Target, the Obg domain of the GTPase Obg from Ureaplasma parvum serovar 3: MAFIDKCKIVLIAGNGGDGIVSWRRETHVPEGGPAGGNGGNGGSIWFVGNHNETSLEFLKYKKIIRAKHGEKGDIKNQHGANAEDVFINVPLGTVVYNPITNEILADINIDQQKYLVAQGGLGGHGNTHFKSPFNKAPNLYELGELGENVEVLLELKTI

Starting design, a 63-residue minibinder: GRYREQAEHIRENLEQIDWSKEEKLKLIATIKKRQGRHRLSEEERKELEEAFKELEEFVKESQ

In silico complex, binder last:
């Protein structure tokens, strides 16, 4: 039977980038409209079933896996860059648990099966998003959302 | 924590905007809903609820 069948790991998804406030500056336009772009999304973290993986040992040494944050929004209504997601290959037969409640979160039995374990935060809206016919051009933006910070227990079934 | 910081930032921006109470409250509710989409811990959920409730009360009382 398998020697290494459990490990605990912390997964820290990326935060979304903030939106910004910016204004169009045109030589012949007395007041430009809003031009602040949205922030990009933070990276999410996934487990992926992979028939070539045979153990969880590679995860025992990591303890913590982090995804990158999304970039801030930019001028000229430019969207901040989304961060790349992190994909972690696990053996088929891996079960994901909440380590406090022992609730099963996922049962990964199919090759290429993906399980979203920590969701990245959405980017915040820039001031361009808040433009409306009934309000002045708003001097308002959103902070990026926090990404998830989760701890899970992985267990490899021996059968 | 972070949700209190976000609520304070929103308050500062809303003080500078000539919007109705209803529009400000609607915006606050929309942002709160997006922040609550993730699996928040009980502590984070409590912070979000308390901070945004205080923000809503500020708007109701200031105008």

The site is mostly loop, centred on target residues Asn139 to Glu148, where Leu140, Leu143 and Leu146 alternate with acidic Glu142, Glu145 and Glu148. The binder meets it with its first two helices and the loops that follow them. Below, Asp18 and all residues numbered above 100 are the target's, and the rest are the binder's.

Each step alters the template, the best design so far, and is compared with it. All structures and binding outcomes are computed estimates, not measurements.

## Step 1: Gln6Tyr

Say we engineer Gln6Tyr into helix 1. Gain, loss, or no real change in binding?

Result: A predicted gain, and Tyr6 enters the template. Glutamine only rests against target Leu143. Tyrosine keeps that contact, reaches Glu142 and hydrogen-bonds to the Tyr141 backbone, although these additions need not be the cause of the gain.

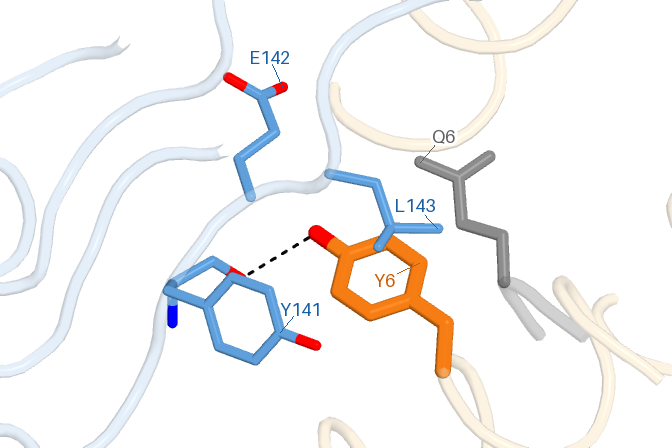
Gln6Tyr, with the old side chain gray, the new one orange, and target Tyr141, Glu142 and Leu143 blue. The close-ups each come from a single predicted structure, whose polar contacts are dashed; the text goes by what most predictions agree on, which may be fewer bonds.

## Step 2: Trp19Tyr

Does Trp19Tyr, in the loop after helix 1, weaken or strengthen association with the target?

Result: It is predicted to strengthen it, and is kept. Tryptophan lies against target Phe134, while tyrosine touches both Phe134 and Asn135. The smaller ring may fit this partly polar patch more easily.

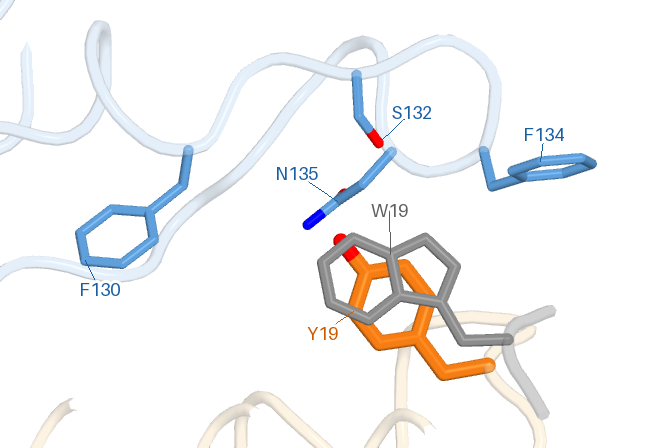
Trp19Tyr beside target Phe134 and Asn135.

## Step 3: Ile17His, Arg37His and Glu44Tyr

Do Ile17His, Arg37His and Glu44Tyr together make a better binder?

Result: No, predicted binding is about the same, so the template stands. In the loop, His17 adds a hydrogen bond to target Asn135. In helix 2, His37 gives up arginine's salt bridge to Glu145, while position 44 in helix 3 touches Leu146 either way. Gains and losses may cancel.

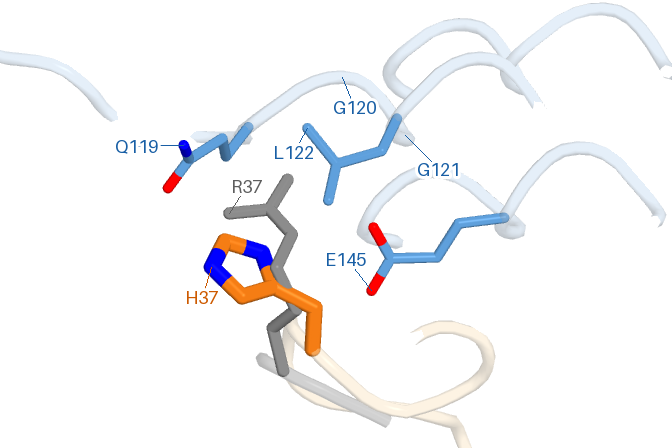
Arg37His near target Gly120, Leu122 and Glu145.

## Step 4: His38Arg

Say we put His38Arg into the loop after helix 2. Gain, loss, or no real change?

Result: A large predicted loss, so His38 stays. Histidine sits against target Glu145 and Glu148, hydrogen-bonding to Glu145 and the Leu146 backbone. Arginine might seem suited to these acids, but the variant cannot be placed reliably, so there are no new contacts to explain the loss.

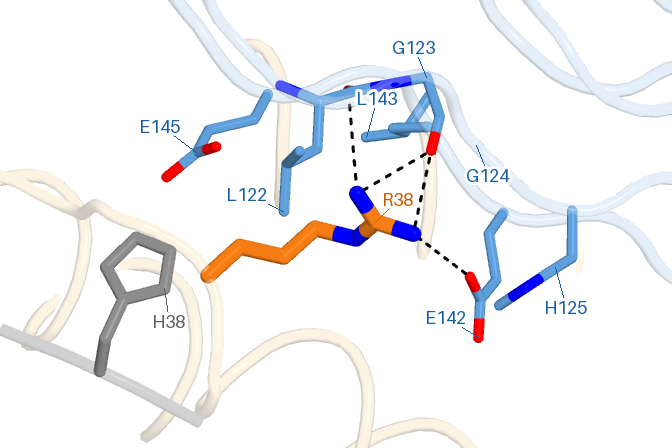
His38Arg near target Leu122, His125 and Glu145, with the old binder laid onto the new pose.

## Step 5: Ile10Phe

Does Ile10Phe, in helix 1, weaken or strengthen the association?

Result: It weakens it in the model and is dropped. Isoleucine only grazes target Leu140. Phenylalanine makes fuller contact, but the binder shifts and its Arg2 loses hold of Gly144 and Leu146. The extra bulk seems to unseat the helix.

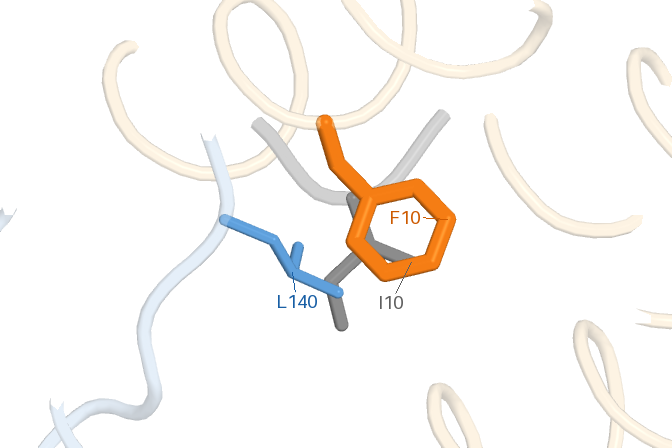
Ile10Phe beside target Leu140.

## Step 6: Tyr6Val

Does Tyr6Val make this a better binder?

Result: No, it is predicted to be much the same, and Tyr6 remains. Valine loses the contacts with target Tyr141 and Glu142 and scarcely reaches Leu143. However, binder Asn13 takes up a hydrogen bond to the Tyr141 backbone and His9 meets Leu143, so neighbours may compensate.

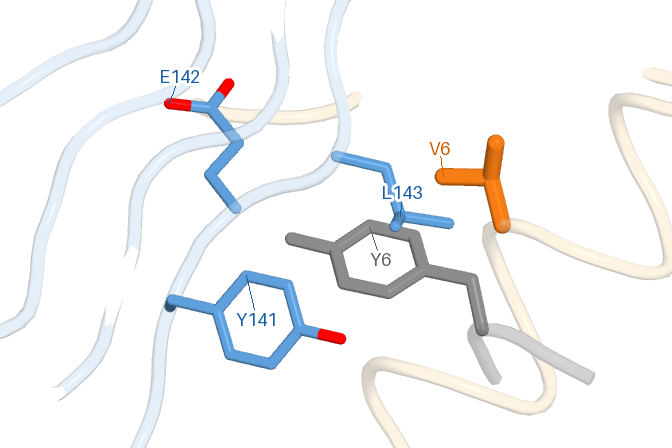
Tyr6Val beside target Tyr141, Glu142 and Leu143.

## Step 7: Arg2Met

Say we introduce Arg2Met at the start of helix 1. Gain, loss, or no real change?

Result: A large computed loss, so Arg2 stays. Both side chains lie along target Leu143 and Leu146, but only arginine hydrogen-bonds to the Gly144 backbone. Its charged, hydrogen-donating tip appears to supply something that hydrophobic contact cannot.

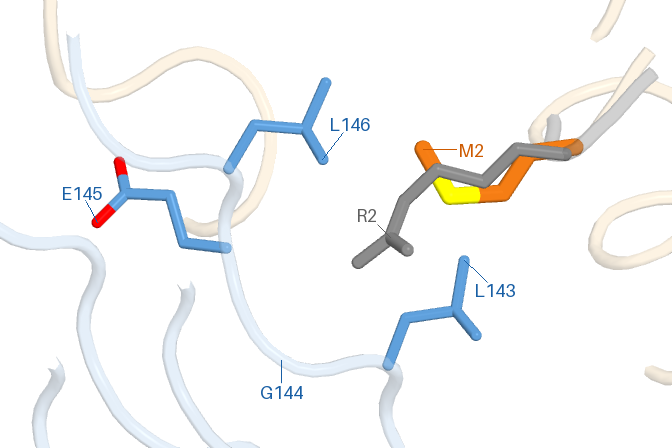
Arg2Met beside target Leu143, Gly144 and Leu146.

## Step 8: His38Gly

Does His38Gly weaken or strengthen the association?

Result: It is expected to weaken it, and is not kept. Glycine bonds to target Glu145 through its own backbone, but loses histidine's packing against Glu145 and Glu148 and its bond to Leu146. Removing the side chain may also loosen the loop.

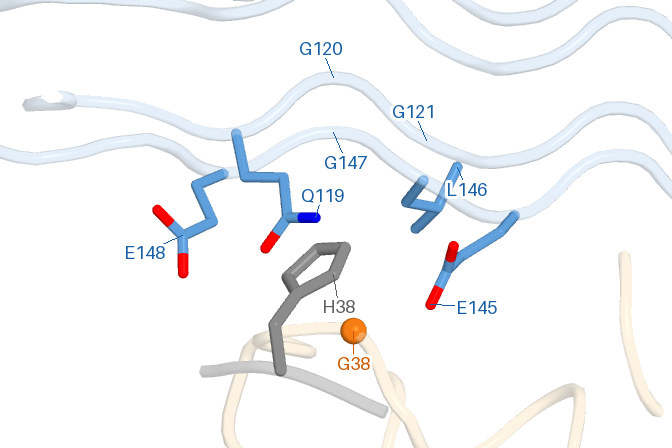
His38Gly beside target Glu145, Leu146 and Glu148.

## Step 9: Asn13Gln

Does Asn13Gln, in helix 1, improve the binder?

Result: No, modelled binding hardly differs, and the template is unchanged. Both amides rest on target Asn139 and Leu140, and the extra methylene finds no new partner.

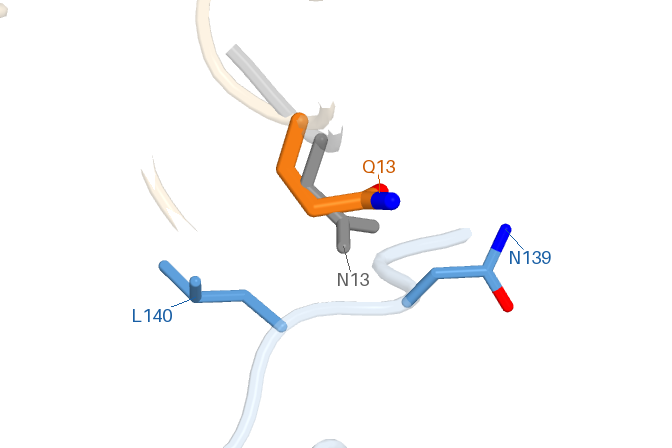
Asn13Gln beside target Asn139 and Leu140.

## Step 10: His9Glu

Say we build His9Glu into helix 1. Gain, loss, or no real change?

Result: A predicted loss, so His9 stays. Histidine contacts target Leu140 and Tyr141. Glutamate gains a hydrogen bond to Tyr141 but leaves Leu140, and the binder shifts. A negative charge plausibly sits poorly against an already acidic site.

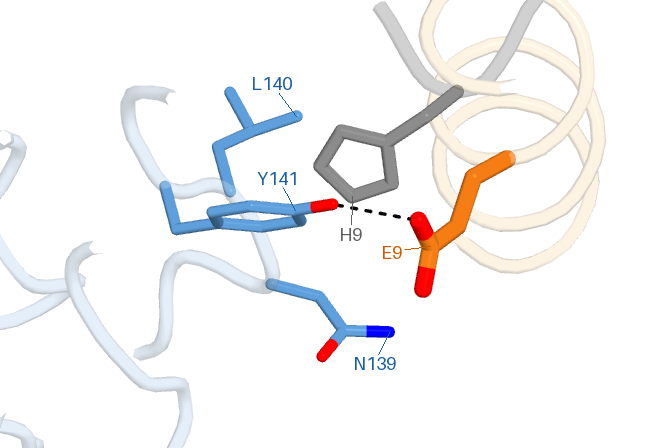
His9Glu beside target Asn139, Leu140 and Tyr141.

## Step 11: Arg39Phe

Does Arg39Phe, in the loop after helix 2, weaken or strengthen the association?

Result: It weakens the predicted association and is discarded. Arginine lies against target Glu148 and forms a salt bridge with it. Phenylalanine cannot pair with that charge and finds no lasting contact, which probably explains the loss.

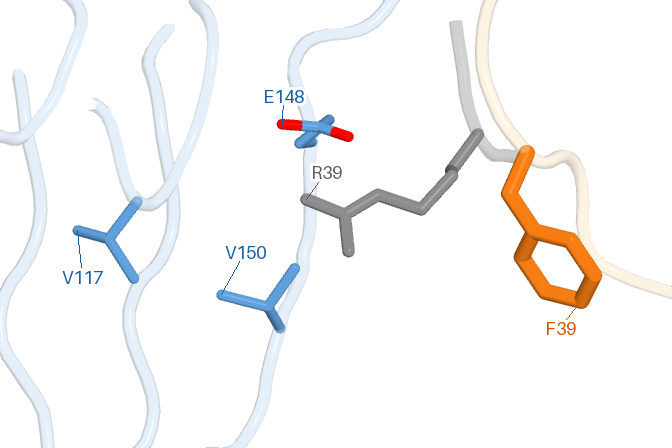
Arg39Phe near target Val117, Glu148 and Val150.

## Step 12: Leu27Thr

Does Leu27Thr, in helix 2, make a better binder?

Result: No, a slightly worse one by prediction, so Leu27 stays. Leucine spans target Phe130 and Leu140, whereas threonine reaches only Leu140 and the binder shifts. A shorter, more polar side chain likely covers this hydrophobic patch less well.

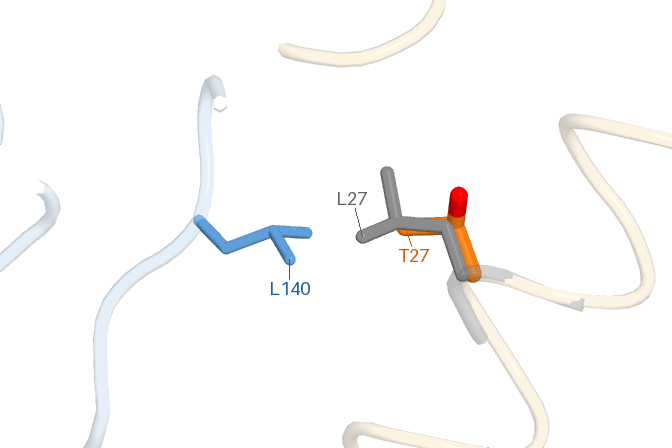
Leu27Thr beside target Leu140, with the old binder laid onto the new pose.

## Step 13: Ile31Tyr

Say we engineer Ile31Tyr into helix 2. Gain, loss, or no real change?

Result: A large predicted gain, and Tyr31 joins the template. Isoleucine merely brushes target Leu140 and Glu142. Tyrosine lies against Glu142 and Leu143 and hydrogen-bonds to the Leu143 backbone, suggesting that its length and hydroxyl exploit an underfilled spot. The binder also resettles: the bonds to the target backbone move from Gly144 to Gly147 for Arg2, and from Tyr141 to Gly144 for Tyr6.

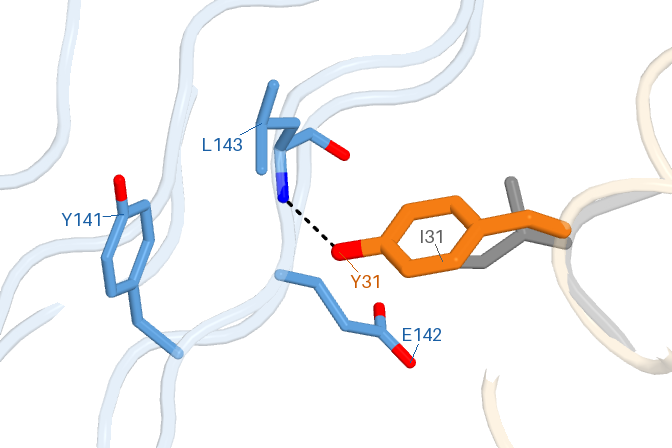
Ile31Tyr beside target Tyr141, Glu142 and Leu143, with the old binder laid onto the new pose.

## Step 14: Lys60Glu

Does Lys60Glu, in helix 3, weaken or strengthen the association?

Result: It does neither in the model, and Lys60 remains. Neither residue has a stable contact with the target, which is probably why reversing the charge matters little.

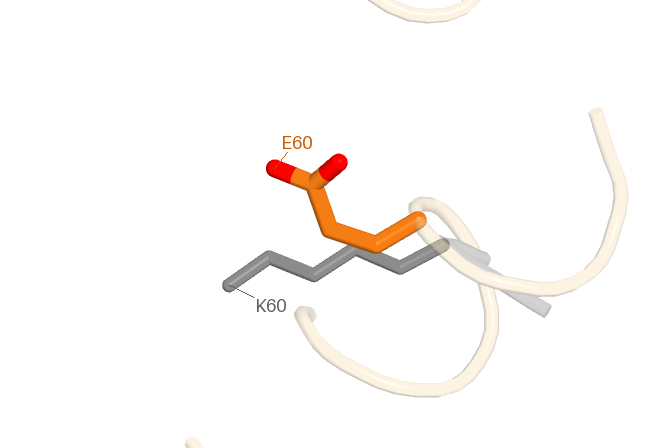
Lys60Glu, with no target residue close enough to draw.

## Step 15: His38Arg

Does His38Arg make a better binder now that the template carries Tyr31?

Result: No, it is predicted to be worse, and His38 stays. Arginine keeps the packing against target Glu145 and Glu148 and forms a salt bridge with Glu145. However, histidine's hydrogen bond to the Leu146 backbone disappears, as does one from binder Arg39 to Tyr115. Charge pairing apparently does not repay these losses.

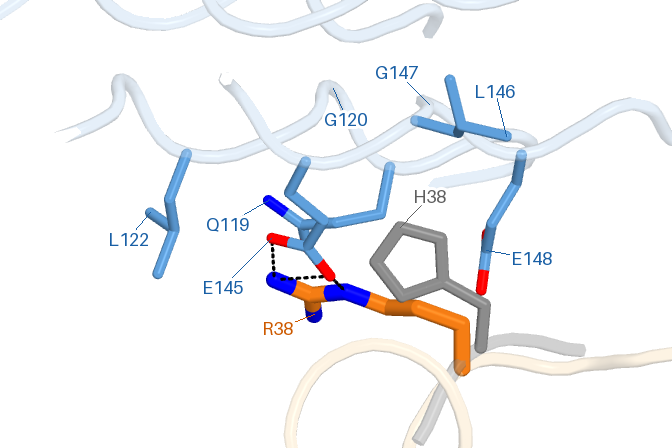
His38Arg beside target Glu145, Leu146 and Glu148.

## Step 16: His9Arg, Asn13Ile and His38Arg

Say we combine His9Arg, Asn13Ile and His38Arg. Gain, loss, or no real change?

Result: A computed gain, and all three are carried forward. Arg9 still touches target Leu143 and adds a salt bridge to target Asp18. Ile13 stays against Tyr141, trading a hydrogen bond to its backbone for hydrophobic contact with Leu143. Arg38 makes the same contacts as in step 15, where alone it is unfavorable. The benefit therefore probably comes from helix 1, though the effects of positions 9 and 13 cannot be separated.

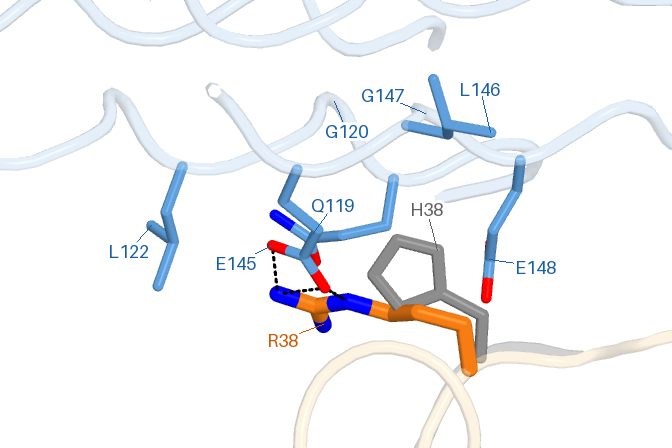
His38Arg near target Gln119, Glu145 and Glu148.

## Step 17: Arg38Tyr

Does Arg38Tyr weaken or strengthen the association?

Result: It is predicted to strengthen it slightly, and is kept. Tyrosine stays against target Glu145 and Glu148, exchanging the Glu145 salt bridge for a hydrogen bond. It also reaches Gln119 and Gly121 and bonds to the Leu122 backbone. A hydrogen-bonding ring may suit this niche better than a flexible charged chain.

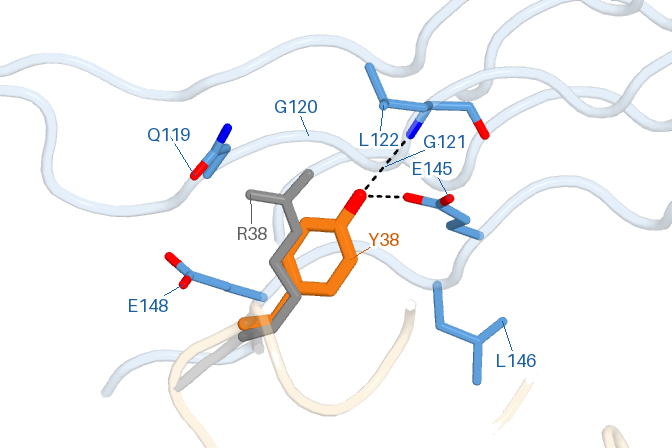
Arg38Tyr among target Gln119, Gly121, Leu122, Glu145 and Glu148.

## What the predictions favor

The best design comes from step 17 and is predicted to bind far better than the start, with a confidently modelled interface. It carries Gln6Tyr, His9Arg, Asn13Ile, Trp19Tyr, Ile31Tyr and His38Tyr.

Its sequence: GRYREYAERIREILEQIDYSKEEKLKLIATYKKRQGRYRLSEEERKELEEAFKELEEFVKESQ

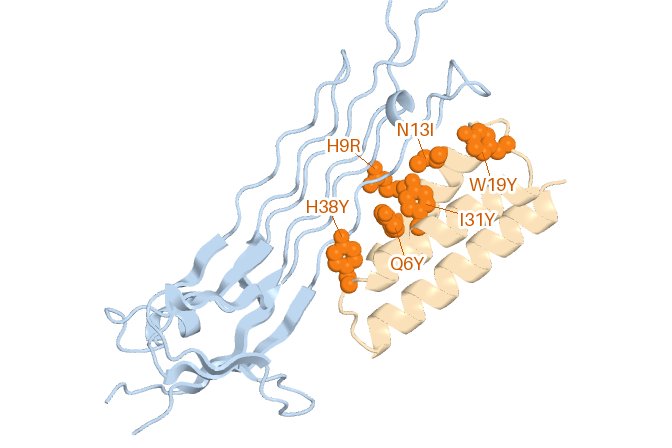
The final complex, with the target pale blue, the binder pale orange and side chains that differ from the start as orange spheres.

The predictions favor side chains that both cover the target's Leu140 to Glu148 stretch and hydrogen-bond to its backbone, most clearly binder Arg2 and Tyr31. At position 38 they favor a polar ring: histidine and tyrosine each outdo arginine, though the two are never compared directly. Arginine suits position 39, opposite target Glu148, while leucine suits position 27 and tyrosine position 19. Arg9 and Ile13 have support only in combination. Position 6 is more tolerant, with tyrosine ahead of glutamine but about level with valine.

The predictions argue against hydrophobic replacements for Arg2 or Arg39, an acid at position 9, a bulky ring at 10, glycine at 38 and, mildly, a small polar residue at 27. Although the site is acidic, a new salt bridge alone does not ensure better predicted binding, especially when it costs a hydrogen bond to the target's backbone.